Reading an Antibody Interface Against an ABM Domain-Containing Protein

The target is an ABM domain-containing protein from Actinomycetes bacterium: MILIAGSFPVDGTKREAIIEATSAVRVATLAEDGCFEYRFSFACDDDNTVLIFEEWRDQEALTAHFSTPHLAAFQGQMVQFLVGAPSIDRYEASSKGTLR

The starting antibody, with each chain numbered sequentially from its first residue: VH: EVQLQQSGPELVKPGASVKVSCKASGYTSTSNIIYWVKQSHGKSLEWIGYINTDTGFISYNQKFKGKATLTVDKSSSTAFMHLNSLTSEDSAVYYCARDDYTVTTVNSYWGQGTSVTVSS VL: DIVLTQSPASLAVSLGQRATISCKASQSLEGFFPPILNWYQQKPGQPPKLLIYAASYRQSAIPARFSGSGSGTDFTLNIHPVQEEDAATYYCQQDNGLLSTFGGGTKLEIK

Predicted starting complex, target first:
């Protein structure tokens, strides 16, 4: 399973537009085969930071995602809000379970 | 409907500087990104960088850092590219461009190009 | 930096036949801000014109004879049937939202 976690430095005064763009891409991405989670959040302590968390079945599913028109459109929209470079990491997870 | 109008051709000597302008009109999108591309005669396209005309954020191709400086005048909706310390390697057509993104579509708009000739 | 290698550098195709242009990336186009692969057409004395975005999606008003395909490192532009107005240079481009690169171009001639 592939996990993606990252942050985007943004102009937080554009909060409503950021929510609209991230909601649209989330809806489209969750319909893709092999997408288990695709969620944006604002950081609790920083209105100018958007976080992302994603879960993908495998690299094949993630690679197919990179060619979608909804991701390309979102990328162009999100660049409008950036005030610095995103920091995004990829993780390979051997298992997922409930934290007891 | 979006039009990008660039400044006219420049003939300059080595060591000089030039400032290319790119004025947007007919704006109907939410895009604030203007990017710049170099094309030397008979060669491929080289991406120089972009400027966000709203936030002022700039991203440069490392090759052009120190050579090109991107600025914007918000009041006139005009982006500028300043090229310094010109050499014959800088002789090219320079384009400004913008993409307009909606939820499902991408449109790309290009200026007519500005010819810069560096002649010794 | 992601290098895009186009092949062939030039080709001549008979009217009505198929033109196939390849673009190979030096590394897989992946990540959250994944580099997207676009195709441009440029005629002499004109700025480039976007044909295909995100590997396979035609720009509005682009004829159906243009199609794009591929993923990962290997991408293809097909033109079928080739028409006289398709004589141009074609460029692939990758764009990750912060940095972009172009392929070396492929010149298409109609013989």
């Amino acid at each position: 399973m592939i996990l993606i976690a990252g942050s985007f430095p943004v102009d937080g005064t554009k909060r409503e537009a950021i929510i609209e763009a991230t909601s649209a891409v989330r809806v489209a991405t969750l319909a893709e085969d092999g997408c288990f989670e695709y969620r944006f959040s604002f950081a609790c302590d920083d209105d100018n930071t958007v976080l992302i968390f994603e879960e993908w079945r495998d690299q094949e599913a993630l690679t197919a995602h990179f060619s979608t028109p909804h991701l390309a459109a979102f990328q162009g929209q999100m660049v409008q809000f950036l005030v610095g470079a995103p920091s995004i990491d990829r993780y390979e997870a051997s298992s997922k379970g409930t934290l007891r | 409907e979006v039009q990008l109008q660039q400044s006219g051709p420049e003939l300059v000597k080595p060591g000089a500087s030039v400032k290319v302008s790119c004025k947007a009109s007919g704006y109907t999108s939410t895009s604030n990104i203007i990017y710049w591309v170099k094309q030397s005669h008979g060669k491929s396209l080289e991406w120089i960088g972009y400027i966000n005309t709203d936030t002022g954020f700039i991203s440069y191709n490392q090759k052009f850092k120190g050579k090109a400086t991107l600025t914007v005048d918000k009041s006139s909706s005009t982006a500028f590219m300043h090229l310094n310390s010109l050499t014959s390697e800088d002789s090219a057509v320079y384009y400004c461009a913008r993409d307009d993104y909606t939820v499902t579509t991408v449109n790309s708009y290009w200026g007519q190009g500005t010819s810069v000739t560096v002649s010794s | 930096d992601i290098v895009l290698t186009q092949s062939p550098a030039s080709l001549a195709v008979s009217l009505g036949q198929r033109a196939t242009i390849s673009c190979k990336a030096s590394q897989s186009l992946e990540g959250f801000f994944p580099p997207i692969l676009n195709w441009y057409q440029q005629k002499p004395g004109q700025p480039p014109k976007l044909l295909i975005y995100a590997a396979s999606y035609r720009q509005s008003a682009i004829p159906a004879r243009f199609s794009g395909s591929g993923s990962g490192t290997d991408f293809t532009l097909n033109i079928h049937p080739v028409q006289e107005e398709d004589a141009a240079t074609y460029y692939c481009q990758q764009d990750n939202g912060l940095l972009s690169t172009f392929g070396g171009g492929t010149k298409l001639e109609i013989k």

Every structure and effect described here is computed, the effects by comparing scores for modelled interfaces, and none has been measured.

In the first light-chain loop, CDR-L1, Pro34 lies against Phe66 and Leu71 of the target, and its backbone hydrogen-bonds to target Gln75. What does the light-chain substitution P34A do? Predicted affinity falls, and the starting design remains the running best. The model places no reliable contacts for Ala34. A likely reason is that alanine offers less nonpolar surface than proline's ring.

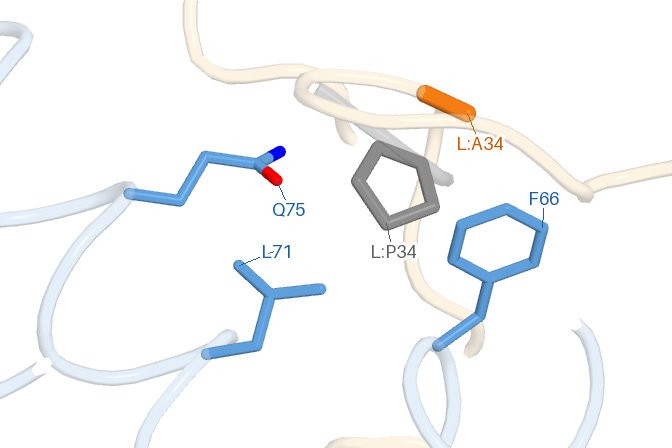
Light-chain P34A beside target Phe66, Leu71 and Gln75, with the old side chain in gray, the new one in orange and the target's residues in blue. In every panel, a dashed line is a polar contact in that particular model; the discussion ignores those that don't recur across predictions.

Suppose the same alanine arrives in company, as heavy-chain T55I with light-chain F33W/P34A/Y57H. In the starting design, heavy-chain Thr55 in CDR-H2 touches target Val83. Light-chain Phe33 in CDR-L1 meets Phe8, Gln75, Met78 and Leu82, and light-chain Tyr57 in CDR-L2 covers Thr68 and Pro69. Which way does the set go? Predicted affinity rises, and all four substitutions enter the running best. Trp33 keeps its predecessor's contacts and adds target Pro86, while His57 hydrogen-bonds to the backbone of target Ser67 and still touches Pro69. Ile55 moves to target Asp11, and Ala34 keeps only the backbone bond to Gln75. Tryptophan's larger aromatic surface may help, but the trial cannot divide the credit.

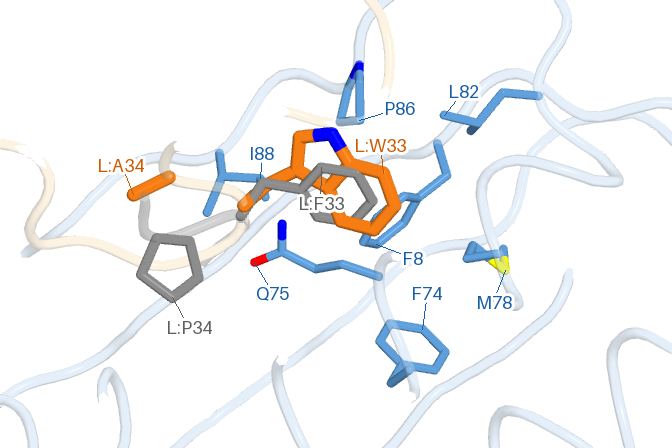
Light-chain F33W/P34A near target Phe8, Phe74, Gln75, Met78, Leu82, Pro86 and Ile88.

Heavy-chain Ile33, in CDR-H1, rests on target Val79. Would a much larger aromatic side chain serve there, as in heavy-chain I33W? Predicted affinity falls sharply, and the substitution is dropped. No dependable contact is modelled for Trp33. Its bulk is probably too much for a place that isoleucine fills.

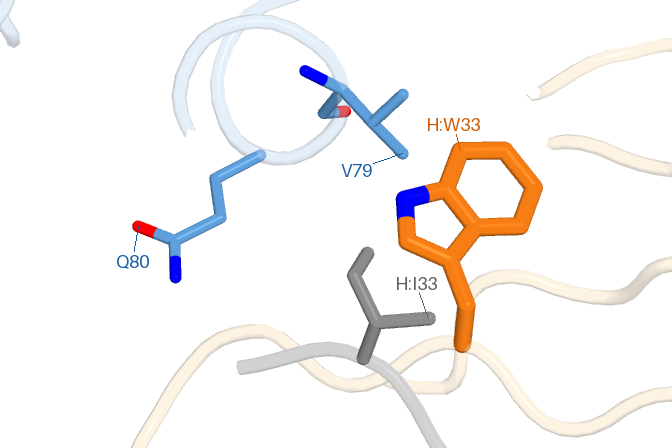
Heavy-chain I33W beside target Val79 and Gln80.

What if three light-chain changes are undone while a positive charge is added on the heavy chain? This trial combines heavy-chain N32K with light-chain W33F/A34P/H57Y. Heavy-chain Asn32 in CDR-H1 holds target Gln80 through its backbone; the three light-chain residues make the contacts just described. Predicted affinity holds about level, so the running best stays. Lys32 keeps the backbone bond, Phe33 loses Leu82 and Pro86, Pro34 regains Phe66 and Leu71 but not the bond to Gln75, and Tyr57 keeps only Pro69. Gains and losses may cancel, though the grouping hides each share.

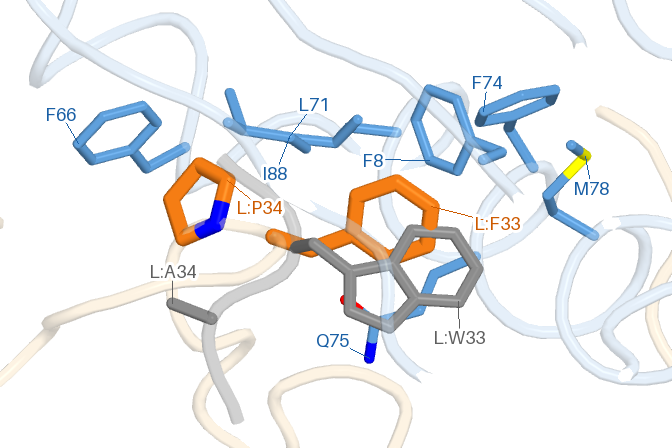
Light-chain W33F/A34P near target Phe8, Phe66, Leu71, Phe74, Gln75, Met78 and Ile88.

Next come heavy-chain D54T and light-chain G31S/G97D/L98H. Heavy-chain Asp54 in CDR-H2 forms a salt bridge with target Lys14, and light-chain Leu98 in CDR-L3 sits against Leu82 and Ala85. Light-chain Gly31 and Gly97 only graze Phe66 and Val79. How much do these four matter together? Predicted affinity drops a long way, and none is kept. None of the new residues has a reliably modelled contact. Threonine cannot replace aspartate's charge, and histidine is more polar than leucine, so either loss could contribute; the trial does not separate them.

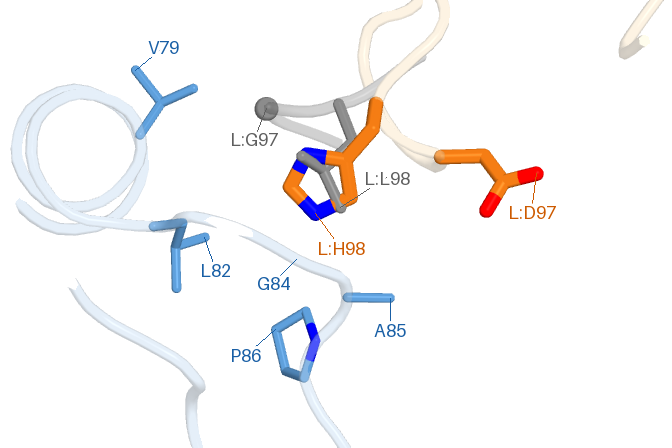
Light-chain L98H/G97D near target Val79, Leu82, Gly84, Ala85 and Pro86.

Can the heavy chain manage with smaller side chains around target Val79? The test is heavy-chain T30K/I33G/Y50V with light-chain H57N. Heavy-chain Ile33 and Tyr50 both touch Val79, Thr30 lightly meets Gln80, and light-chain His57 holds Ser67's backbone and touches Pro69. Predicted affinity falls, and the running best is unchanged. The binder settles into a shifted pose in which Lys30, Gly33 and Val50 have no lasting contact with the target, and Asn57 keeps the Ser67 bond but not Pro69. The salt bridge from heavy-chain Asp54 to Lys14 also disappears. Lost nonpolar surface near Val79 is a plausible cause, though four changes came at once.

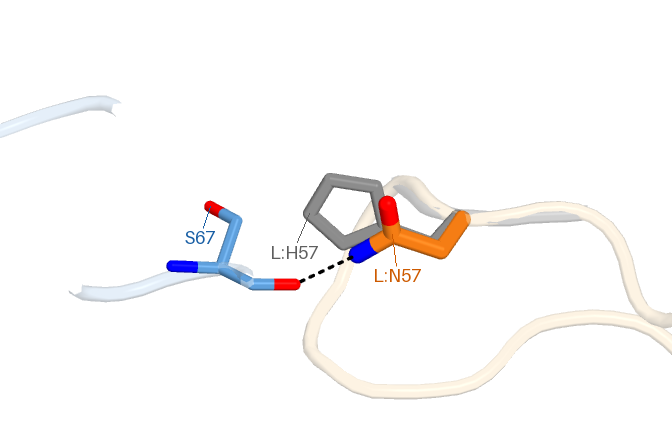
Light-chain H57N near target Ser67, with the old binder laid onto the new pose.

Light-chain Asn96, in CDR-L3, has no steady contact with the target. Does giving it a negative charge, with light-chain N96D, make a difference? Predicted affinity scarcely moves, and asparagine stays. Asp96 makes no steady contact either, which fits the flat result.

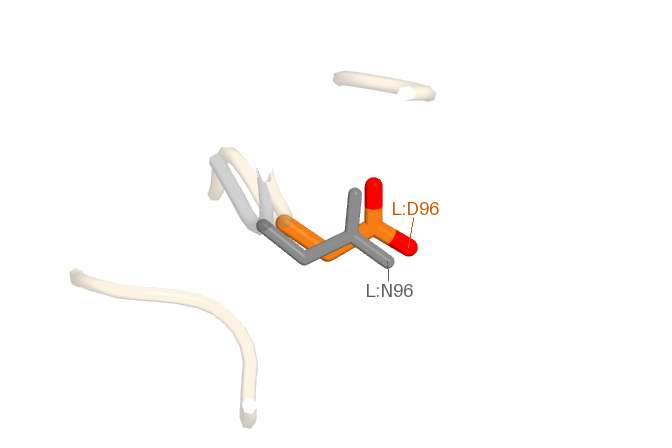
Light-chain N96D, with no target residue close enough to be drawn.

Light-chain Phe32, in CDR-L1, reaches target Phe8, Ile52, Leu71 and Ile88. Is so greasy a residue needed, or will light-chain F32H do? Predicted affinity comes out about even, and phenylalanine is retained. His32 touches Ile4 and Ile88 and hydrogen-bonds to Glu54. The new polar bond may offset the nonpolar contacts given up.

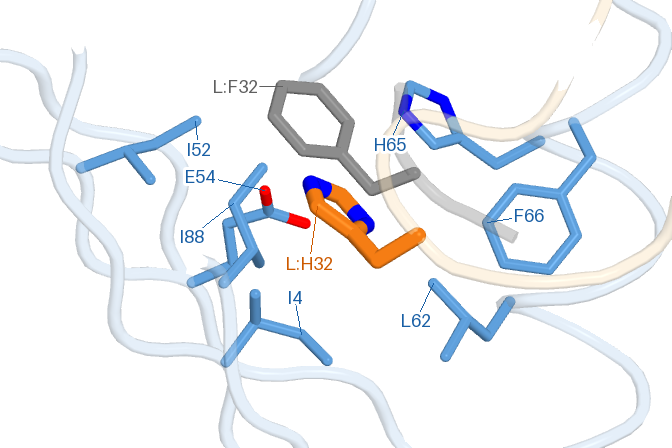
Light-chain F32H near target Ile4, Ile52, Glu54, Leu62, His65, Phe66 and Ile88.

Light-chain Leu29 also belongs to CDR-L1 but has no steady contact with the target. What follows from making it acidic, with light-chain L29D? Predicted affinity rises sharply, and Asp29 joins the running best. Asp29 touches nothing on the target itself. Elsewhere, heavy-chain Tyr101 gains Ala72 and Ala73, while light-chain Trp33 gives up Leu82 and Pro86. These mixed shifts do not explain so large an effect.

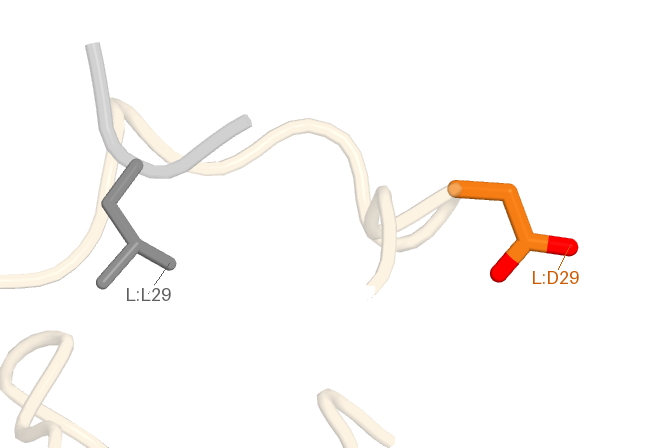
Light-chain L29D, with the old binder laid onto the new pose and no target residue close enough to be drawn.

Light-chain Asp95, in CDR-L3, hydrogen-bonds to target Gln75 through its backbone. Does its side chain matter if light-chain D95F swaps charge for an aromatic ring? Predicted affinity is essentially unchanged, and aspartate stays. Phe95 keeps the backbone bond, while its ring finds no steady contact of its own. That probably leaves little to gain.

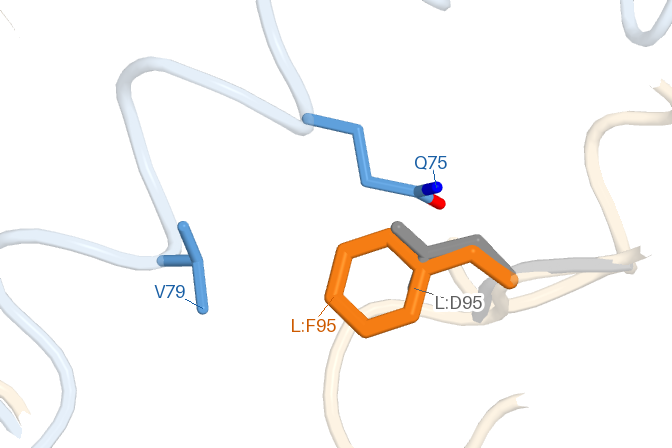
Light-chain D95F near target Gln75 and Val79.

Light-chain Ala34 now touches target Phe66. Can the side chain be removed altogether, with light-chain A34G? Predicted affinity stays about where it was, and alanine remains. Gly34 only brushes Phe66. Around it, heavy-chain Thr104 gains Pro69 and His70, but heavy-chain Ser31 loses its hydrogen bond to Gln80, so small exchanges may balance out.

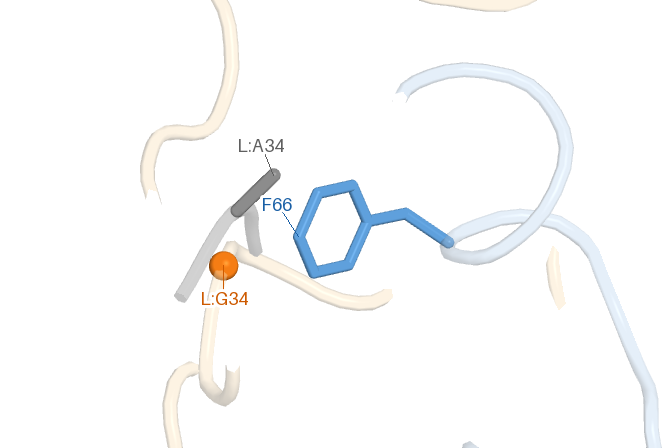
Light-chain A34G beside target Phe66.

Heavy-chain Phe57, in CDR-H2, covers target Leu82, Val83 and Gly84. Could a polar side chain hold the same patch, as in heavy-chain F57Q? Predicted affinity falls, and phenylalanine is kept. Gln57 retains only Val83. Glutamine likely suits this nonpolar patch less well than an aromatic ring.

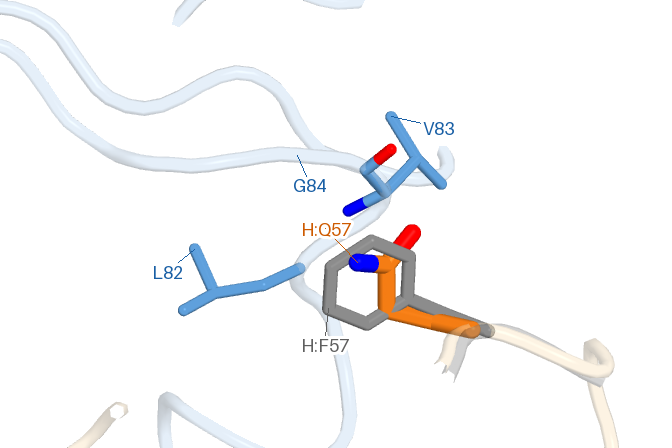
Heavy-chain F57Q near target Leu82, Val83 and Gly84.

Back at light-chain Asp95, what if the charge goes but the size and polarity stay, with light-chain D95N? Predicted affinity rises, and Asn95 is carried forward. The backbone bond to Gln75 is unchanged, and light-chain Ala34 regains its own backbone bond to Gln75. Losing the negative charge may help, but phenylalanine lost it too without benefit, so charge alone is not a full explanation.

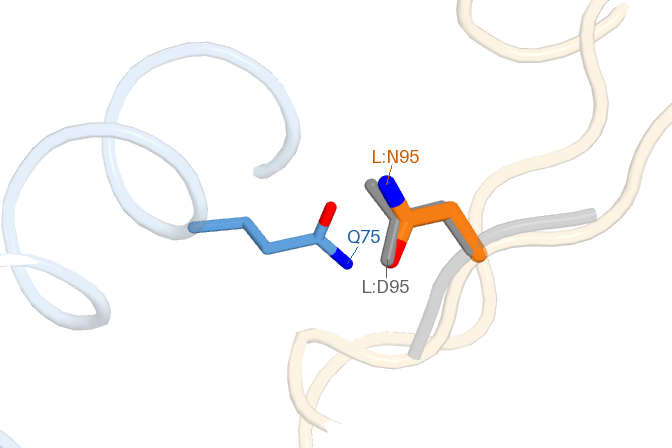
Light-chain D95N beside target Gln75.

Heavy-chain Tyr50, in CDR-H2, lies against target Val79. How does a small polar residue fare there, in heavy-chain Y50N? Predicted affinity falls steeply, and tyrosine stays. Asn50 has no steady contact with the target. Asparagine probably lacks the aromatic surface needed to cover Val79.

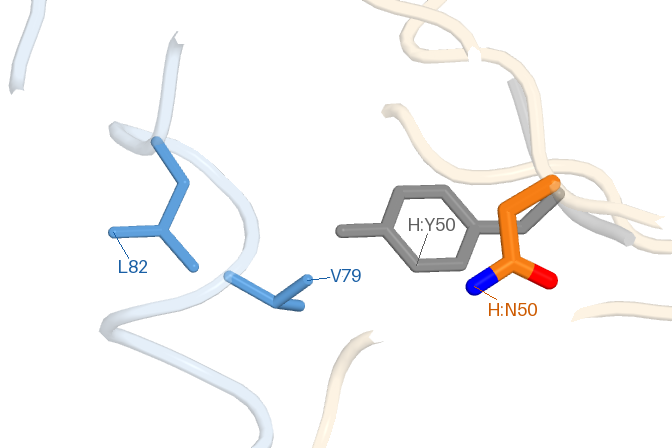
Heavy-chain Y50N near target Val79 and Leu82.

Heavy-chain Asn32 bonds to target Gln80 through both its backbone and its side chain. Is the side-chain bond essential, or can heavy-chain V32 replace it, by N32V? Predicted affinity barely changes, and asparagine remains. Val32 keeps the backbone bond and touches Gln80 with its nonpolar side chain, a trade that may come out even.

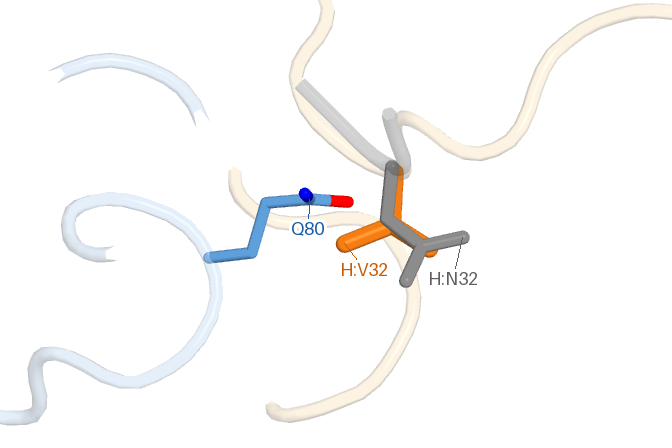
Heavy-chain N32V beside target Gln80.

Light-chain Ala54, in CDR-L2, touches target Ser67. Would a stiffer residue improve on it, as in light-chain A54P? Predicted affinity falls sharply, and alanine is kept. Pro54 leaves Ser67 for Ala72, and light-chain Ile36 loses Leu71. Proline's rigid ring may force the loop into a less suitable shape.

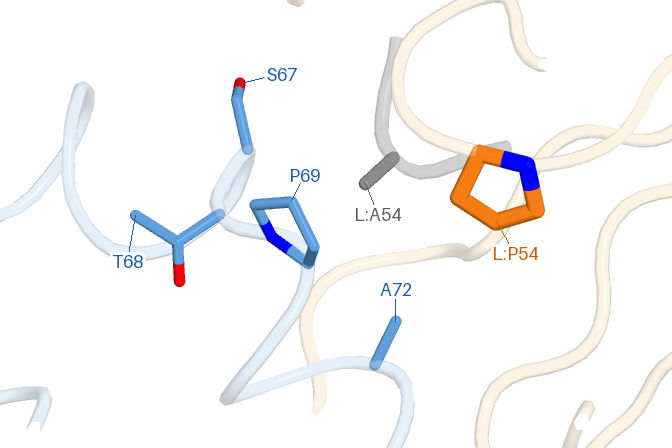
Light-chain A54P near target Ser67, Thr68, Pro69 and Ala72.

The overall best design is therefore the start with heavy-chain T55I and light-chain L29D/F33W/P34A/Y57H/D95N, and its predicted affinity is far above the start's: VH: EVQLQQSGPELVKPGASVKVSCKASGYTSTSNIIYWVKQSHGKSLEWIGYINTDIGFISYNQKFKGKATLTVDKSSSTAFMHLNSLTSEDSAVYYCARDDYTVTTVNSYWGQGTSVTVSS VL: DIVLTQSPASLAVSLGQRATISCKASQSDEGFWAPILNWYQQKPGQPPKLLIYAASHRQSAIPARFSGSGSGTDFTLNIHPVQEEDAATYYCQQNNGLLSTFGGGTKLEIK

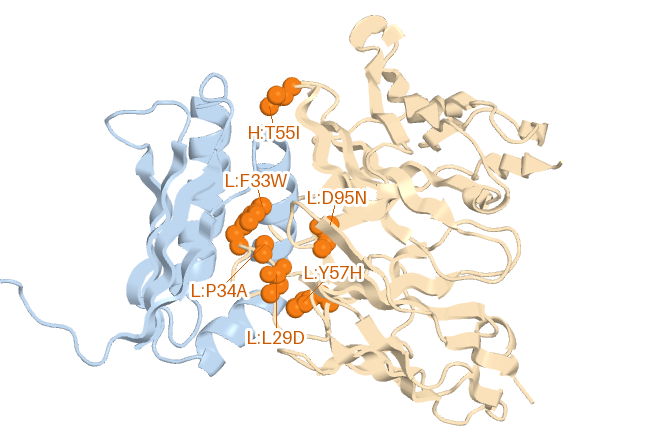
The whole final complex, with the target in pale blue, the binder in pale orange and the side chains that differ from the start as orange spheres.

What does this target want from a binder? The predictions favor nonpolar cover over its helical surface and the loop that follows. On the heavy chain, position 50 wants tyrosine's aromatic surface against target Val79, and position 57 wants phenylalanine over Leu82, Val83 and Gly84; polar replacements do worse at both. Position 33 favors a medium-sized nonpolar residue: tryptophan fails alone, and glycine appears only in a losing group. An acid at position 54 can pair with target Lys14, though its loss was tested only alongside other changes.

On the light chain, Trp33 gives broad aromatic contact, and His57 reaches both Ser67 and Pro69, but both arrived in a group, so their separate value is unproven. Position 34 depends on its surroundings: alanine hurts the start, yet sits in the best design, where glycine does about as well. Position 95 favors asparagine over aspartate or phenylalanine, and position 54 favors alanine over proline. Asp29 brings a large predicted gain that its contacts leave unexplained. Heavy-chain position 32 and light-chain positions 32 and 96 look tolerant of the changes tried. The main things to avoid are oversized side chains at heavy-chain 33, lost nonpolar cover at heavy-chain 50 and 57, and proline at light-chain 54.